Nanobody substitutions against an archaeal proteasome assembly chaperone family protein

The nanobody covered a largely helical surface, bearing both nonpolar and charged side chains, on a proteasome assembly chaperone family protein from a Candidatus Bathyarchaeota archaeon. All structures and binding effects described here were computed, and none was measured.

Target sequence: MSVKEVFIKKFDKTIYLTLFEIENAVFAFFHEGKVKLGTLALSIPKTIEPNISSVLIGDKFIVTARILAEKLALKFNKIAFASIALDDDEATLLKVSIELLNKI

Starting nanobody sequence: QVQLVESGGGLVQAGGSLRLSCAASGFTDTILMMAWYRQAPGKEREWVAAIFISGGITKYADSVKGRFTISRDNAKNTVYLQMNSLKPEDTAVYYCYVLTDNDYWGQGTQVTVSA

Backbone model:
């Protein structure tokens, strides 16, 4: 098991990505402050669209959560979970989340 | 090479309309989102509207909902911002934004709304 944490400072707050990687899965938590669970999406590492991802918990930031889970699954070639516990407009959320992914 | 070419800015009276265009070319990675941001003098750049390419979902800042419409020409990778019922507080430089694994910004186009 490995744990990585990266962050970006955005004006008046710090946005984190905390990533846990196990043998056959990755778990990515996007958060401010302490690690917490938000909208949760799951993806498998396949090239065939559609139905490669699903939202398991939450109803906010669904598009972002699915995109991030899908990118993580392909990046690590593993089942991936993405948890979005951020509060901003969804476009800015996705932008910042991609920046965080590029740091790992 | 990646290029973002913005057009359609200008001077307009309050209550008027403008349509901004951003032609995107040269992308080799998958485009995730196309968006418009704006920056008024002395203020931080702020998000205005976005279209998420997967599913064609559109989102708007509260300050522009019902007045602005973002749309995309799928064949040309061109994004538009139709701005109706313009107010002086909409005066800003409007930037086209494209997100892949990287982010890309246009040069900006000035929109000035006079009282």
């Amino acid at each position: 098991m490995s744990v990585k944490e990266v962050f970006i400072k955005k004006f008046d707050k710090t946005i984190y990505l905390t990533l846990f990687e196990i043998e056959n899965a990755v778990f990515a938590f996007f958060h401010e402050g302490k690690v917490k669970l938000g909208t949760l999406a799951l993806s498998i590492p396949k090239t065939i669209e559609p139905n490669i991802s699903s939202v398991l918990i939450g109803d906010k930031f669904i598009v972002t959560a699915r995109i991030l889970a899908e990118k993580l699954a392909l990046k690590f070639n593993k089942i991936a979970f993405a948890s979005i516990a951020l509060d901003d407009d969804e476009a800015t959320l996705l932008k910042v989340s991609i920046e965080l992914l590029n740091k790992i | 090479q990646v290029q973002l070419v913005e057009s359609g800015g200008g001077l307009v009276q309050a209550g008027g309309s403008l349509r901004l265009s951003c032609a995107a070319s040269g992308f080799t990675d998958t485009i995730l989102m196309m968006a418009w941001y704006r920056q008024a003098p002395g203020k931080e750049r702020e998000w205005v509207a976005a279209i998420f390419i997967s599913g064609g979902i559109t989102k708007y800042a509260d300050s522009v909902k019902g007045r602005f419409t973002i749309s995309r020409d799928n064949a040309k990778n061109t994004v538009y911002l139709q701005m109706n019922s313009l107010k002086p507080e909409d005066t800003a430089v409007y930037y086209c934004y494209v997100l892949t694994d990287n982010d890309y910004w246009g040069q900006g186009t000035q929109v000035t709304v006079s009282a």

Numbering is sequential along each chain and follows no antibody scheme. Substituted residues are always the nanobody's, and the residues they touch are the target's. Each variant was compared with the parent sequence, the best design up to that point.

The first variant combined F52->Y in CDR2 with D101->G in CDR3. F52 had packed against target V63, E90, A91 and L94, while D101 formed a salt bridge with K71 and a backbone hydrogen bond to target N102. The variant was a much poorer predicted binder and could not be placed confidently on the target. Burying a hydroxyl or losing the salt bridge may have been responsible.

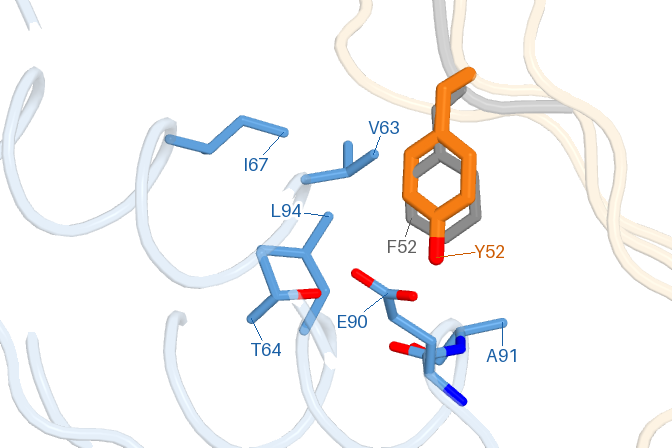
F52->Y overlaid on the parent pose near target V63, E90, A91 and L94, with the old side chain gray, the new one orange and target residues blue. Only one of the repeated predictions is pictured each time, with dashes for its possible hydrogen bonds; a bond that most other predictions lack is treated as absent in the text.

L32->T and M33->F in CDR1 came with L99->P in CDR3. L32 had rested on target I67, K71 and I98, M33 on A91 and L94, and L99 on L94 and I98. A much poorer predicted binder resulted, with no reliable pose. These changes probably disrupted the nonpolar contact, and proline may also have distorted CDR3.

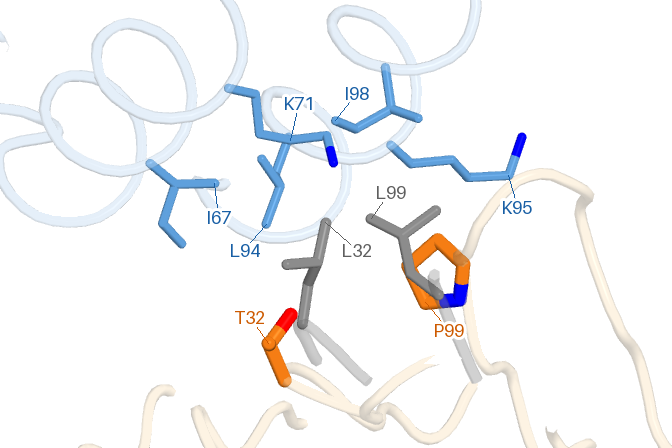
L32->T and L99->P overlaid on the parent pose near target I67, K71, L94 and I98.

L32->G and I57->L altered the CDR1 leucine on target I67, K71 and I98 and a CDR2 isoleucine on V63. This too was a much poorer predicted binder, and its position was uncertain. Glycine removes the side chain entirely, making it the likelier cause, though it was not tested alone.

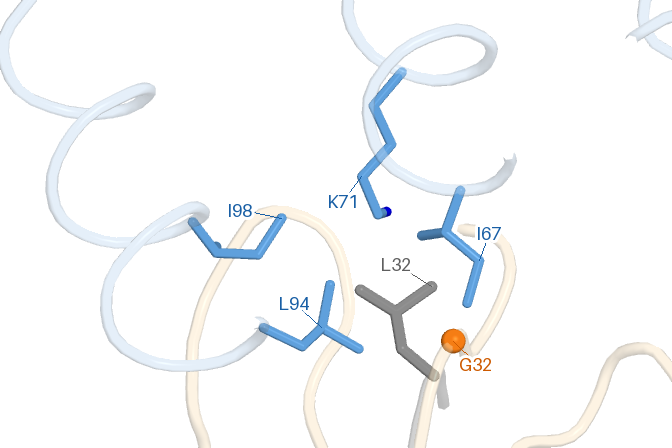
L32->G beside target I67, K71, L94 and I98.

F52->L, L99->D and D101->S replaced the ring on target V63, E90, A91 and L94, the leucine on L94 and I98, and the partner of K71. The combination was a far poorer predicted binder, without a dependable model of the complex. Aspartate would be costly to bury against nonpolar side chains, and serine cannot form a salt bridge.

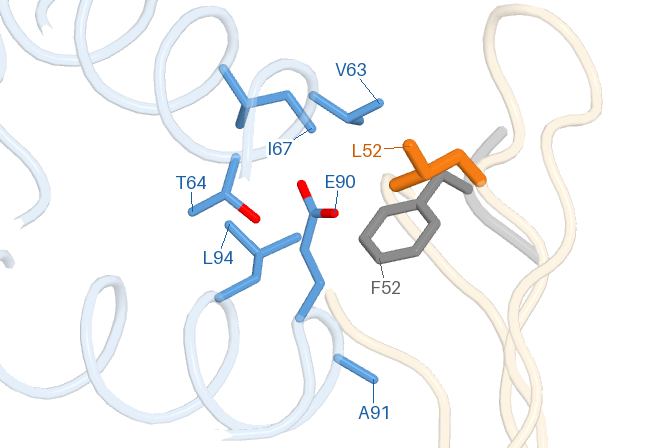
F52->L overlaid on the parent pose near target V63, E90, A91 and L94.

In the variant with I31->G, M33->L and I53->T, only M33 had made steady contact, with target A91 and L94. It was a much poorer predicted binder and had no well-defined pose. Branched leucine may fit less well than flexible methionine, or the isoleucines may have supported the shapes of CDR1 and CDR2.

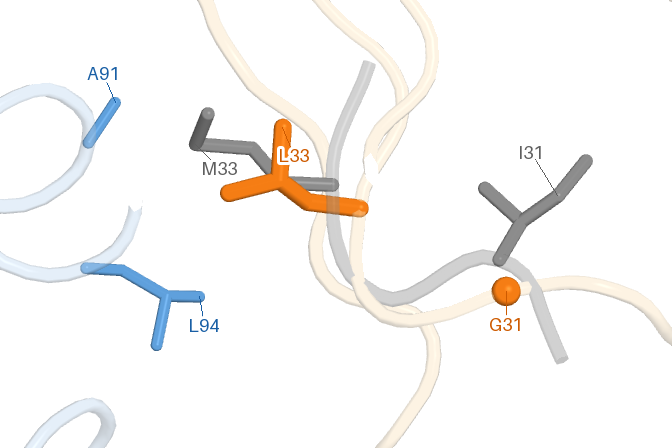
M33->L and I31->G, with target A91 and L94.

L32->F, M33->L and F52->G changed residues that together covered target V63, I67, K71, E90, A91, L94 and I98. The outcome was a far poorer predicted binder whose placement was unresolved. Removing the side chain at 52 could have left a cavity that the reshaped CDR1 residues did not fill.

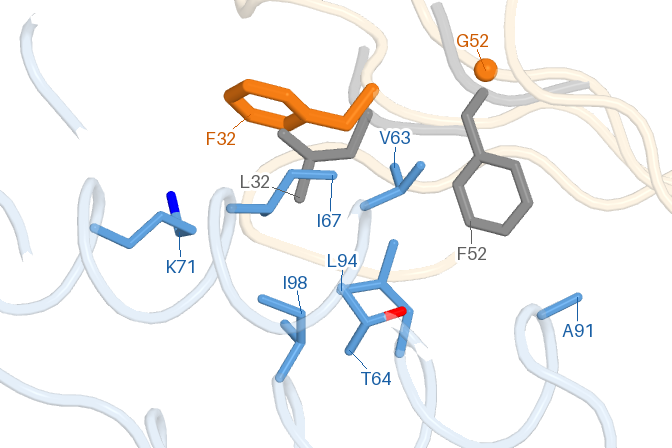
L32->F and F52->G overlaid on the parent pose near target V63, I67, K71, A91 and L94.

A50->L in CDR2 accompanied Y97->E and D101->Q in CDR3. A50 had only grazed target A91, Y97 had lain against K95, and D101 had paired with K71. This variant was a poorer predicted binder. L50 reached E90 and A91, E97 formed a salt bridge with K95, and Q101 hydrogen-bonded to K71 and target N102. However, the salt bridge to K71 was gone, and nanobody L99 no longer touched I98. These losses may have outweighed the new contacts and the disappearance of a like-charge approach between nanobody D103 and target E99.

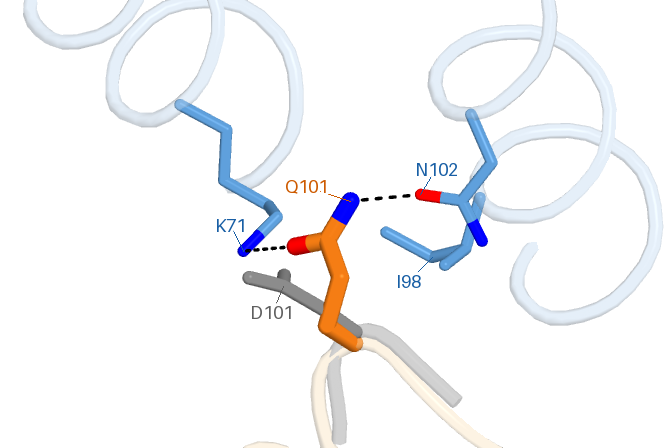
D101->Q beside target K71, I98 and N102.

F52->L, L99->K and T100->S affected the residues packed around target L94, along with a CDR3 threonine that merely brushed I98. They gave a much poorer predicted binder, and no pose could be trusted. Lysine would bring a charge to the nonpolar L94 and I98, while leucine might not replace the ring's packing.

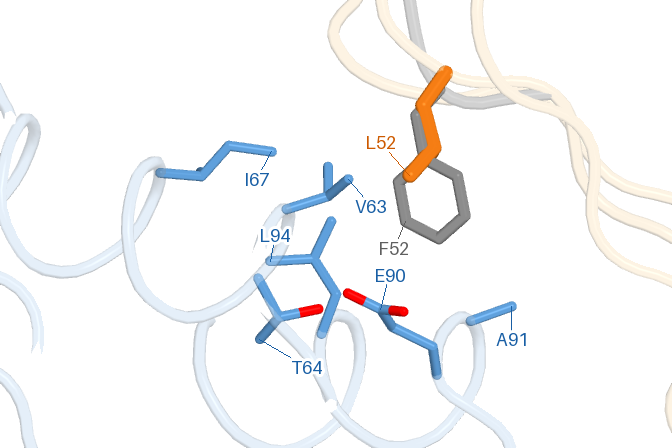
F52->L overlaid on the parent pose near target V63, I67, E90 and L94.

A50->F and L99->K replaced the alanine at the edge of target A91 and the leucine on L94 and I98. The pair made a far poorer predicted binder with an uncertain orientation. Besides the charge at 99, a ring in a space previously held by a methyl group may have crowded the interface.

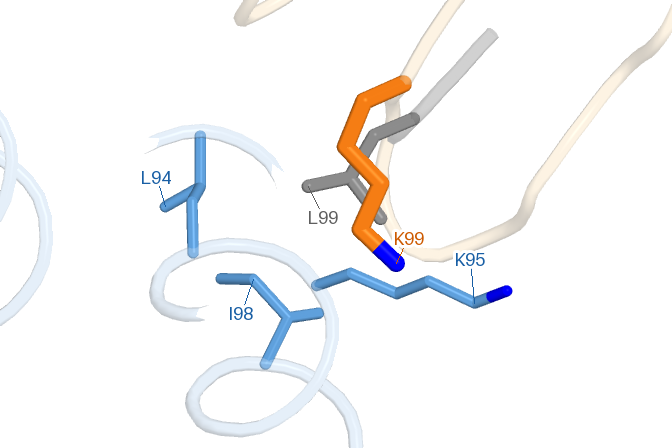
L99->K beside target L94, K95 and I98.

L32->I was combined with D101->R and D103->T. L32 had touched target I67, K71 and I98. D101 had paired with K71, and D103, in CDR3, with K95 while lying close to E99. The variant was a much poorer predicted binder and lacked a convincing pose. Neither salt bridge could persist, and arginine would be expected to repel K71.

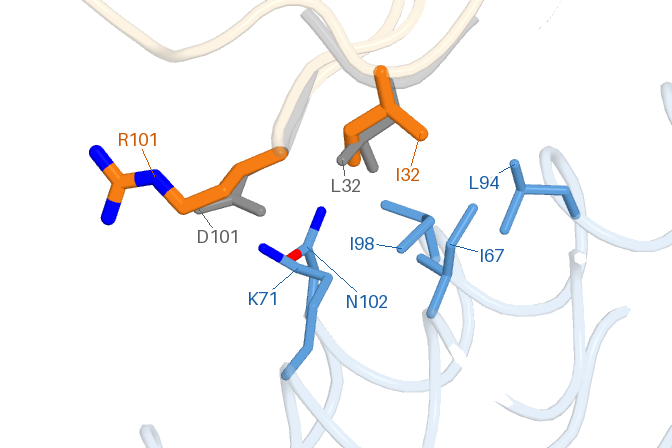
L32->I and D101->R overlaid on the parent pose near target I67, K71, I98 and N102.

L32->F and L99->K replaced both leucines flanking target I98, the former also touching I67 and K71 and the latter L94. A poorer predicted binder emerged. F32 kept the same partners, whereas K99 lay against K95 and I98 and no longer reached L94. Lost nonpolar packing and neighboring positive charges plausibly explained the decline, though the ring may have contributed.

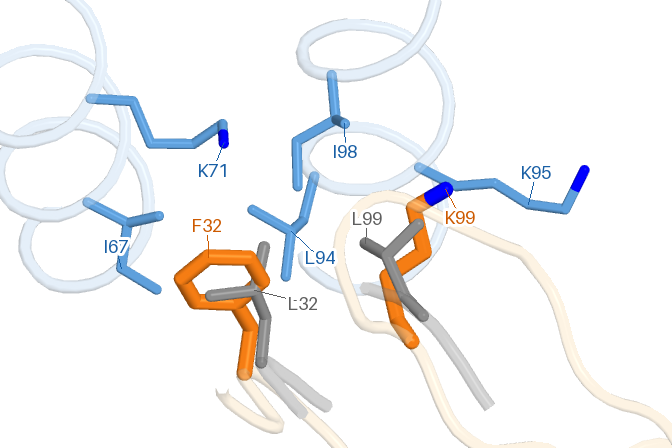
L32->F and L99->K beside target I67, K71, L94, K95 and I98.

Y97->F, L99->A and D101->E all fell in CDR3, at residues that had contacted target K95, the L94 and I98 pair, and K71 and N102, respectively. This was a far poorer predicted binder, for which no credible pose was found. Alanine was probably too short to cover L94 and I98, and glutamate, despite keeping the charge, may have altered the geometry at K71.

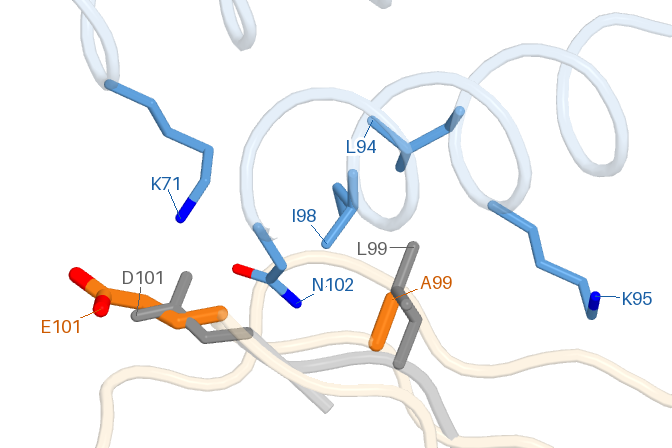
D101->E and L99->A beside target K71, L94, I98 and N102.

F52->I and S54->L in CDR2 were joined by D103->E. F52 had covered target V63, E90, A91 and L94, S54 had made no steady contact, and D103 had paired with K95. The variant was a better predicted binder and became the parent sequence. I52 packed on E90 and L94, L54 reached V63 and I67, and E103 kept the salt bridge to K95, still near E99. The nonpolar contact at 54 may have complemented the smaller residue at 52, but the individual contributions were not separated.

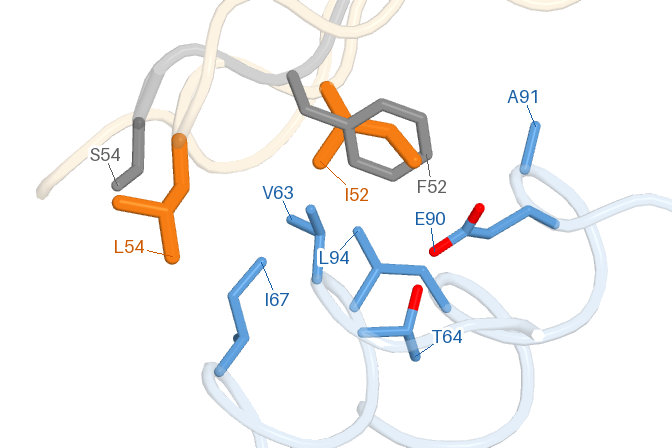
F52->I and S54->L beside target V63, I67, E90 and L94.

I52->T, L54->F and E103->K revisited those positions, which had touched target E90 and L94, V63 and I67, and K95, respectively. The result was a much poorer predicted binder with no settled pose. Charge reversal opposite K95 was a likely penalty, and the polar threonine or bulky phenylalanine may have added to it.

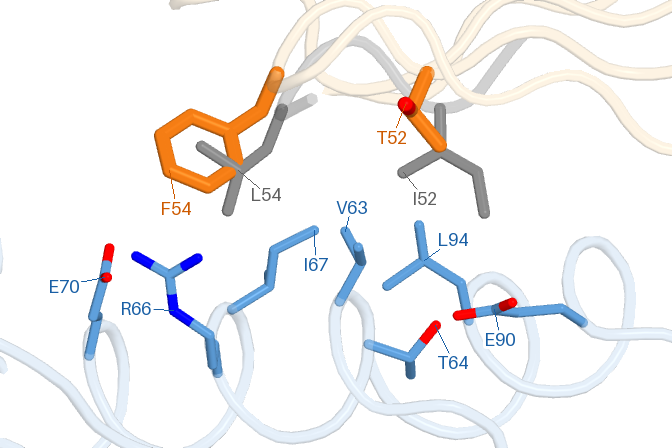
I52->T and L54->F overlaid on the parent pose near target V63, I67, E90 and L94.

T30->R in CDR1, I57->V in CDR2 and N102->H in CDR3 changed residues of which only I57 had steadily touched the target, at V63. Together they gave a better predicted binder, and all were carried into the new parent sequence. R30 formed a salt bridge with target E70, V57 stayed on V63, and H102 made no steady contact. Nanobody E103 also gained packing against K95. The new charge pair was the most evident explanation, although it was not isolated.

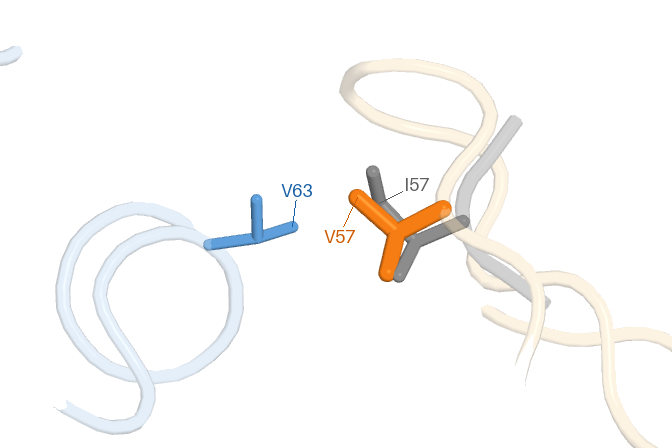
I57->V beside target V63.

I52->L was paired with D101->W. In this parent, I52 touched target V63, E90 and L94, and D101 retained its bonds to K71 and target N102. The variant was a poorer predicted binder. L52 contacted V63, I67 and E90 but left L94. W101 kept the backbone hydrogen bond and packed on target K71, I98 and L101, without the salt bridge. Elsewhere, nanobody E44 gained contact with target F11, while E103 lost its packing on K95. The added packing apparently did not compensate for these losses.

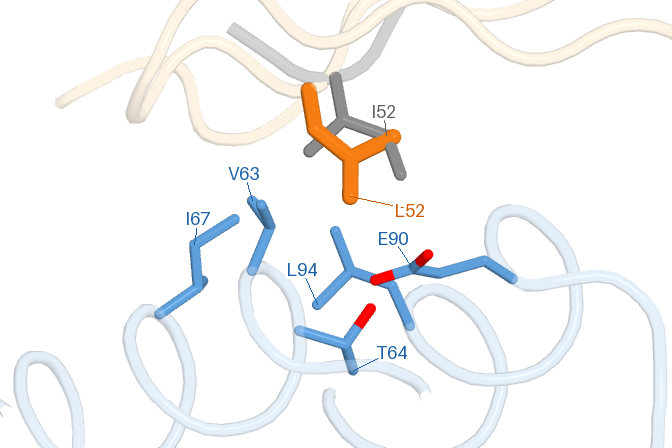
I52->L beside target V63, I67, E90 and L94.

L54->A and Y97->F trimmed a leucine that lay on target V63, R66 and I67 and a tyrosine that lay on K95. This was a better predicted binder, and both substitutions were retained. A54 touched only I67, and F97 remained on K95. Nanobody framework residue Y37 gained contact with K95, and E103 packed against E99. Removing bulk and a hydroxyl may have let the surfaces settle together, but the contacts did not establish a cause. The acceptance of F97 here suggested that L99->A or D101->E had caused the earlier decline in the variant containing it.

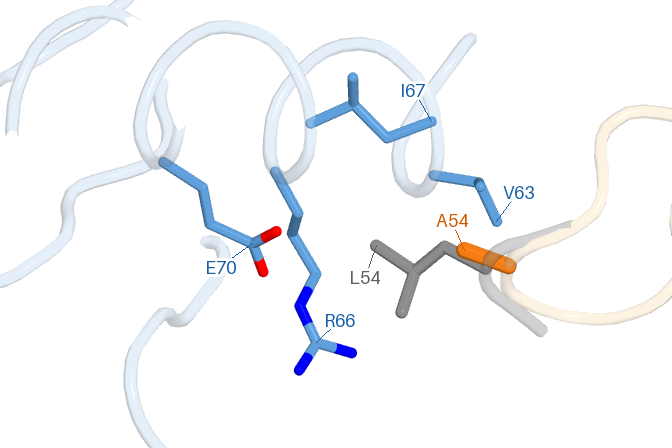
L54->A beside target V63, R66, I67 and E70.

That variant was the best overall, a far better predicted binder than the starting nanobody, with a confidently modelled interface. Its net substitutions were T30->R, F52->I, S54->A, I57->V, Y97->F, N102->H and D103->E.

Final nanobody sequence: QVQLVESGGGLVQAGGSLRLSCAASGFTDRILMMAWYRQAPGKEREWVAAIIIAGGVTKYADSVKGRFTISRDNAKNTVYLQMNSLKPEDTAVYYCFVLTDHEYWGQGTQVTVSA

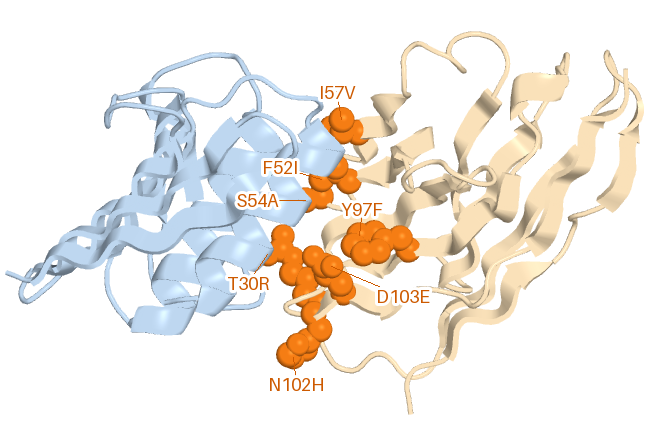
The final complex, with the target pale blue, the nanobody pale orange and side chains differing from the start as orange spheres.

The predictions favored nonpolar side chains over target I67, A91, L94 and I98, supplied chiefly by nanobody L32, M33, I52 and L99, with framework W47 on D89 and A91. Alanine sufficed at 54, and aromatic Y37 and F97 lay against target K95. Around this core, the models favored complementary charges: nanobody R30 and K59 opposite target E70 and E90, and nanobody D101 and E103 opposite target K71 and K95.

The predictions argued against glycine, proline or polar residues in the nonpolar core, positive charges facing the target lysines, and leucine or phenylalanine at 50. Every variant that replaced L32, M33, L99 or D101 was a poorer predicted binder, even when the replacement was chemically similar. Because substitutions always came in groups, these preferences remain inferences about individual positions.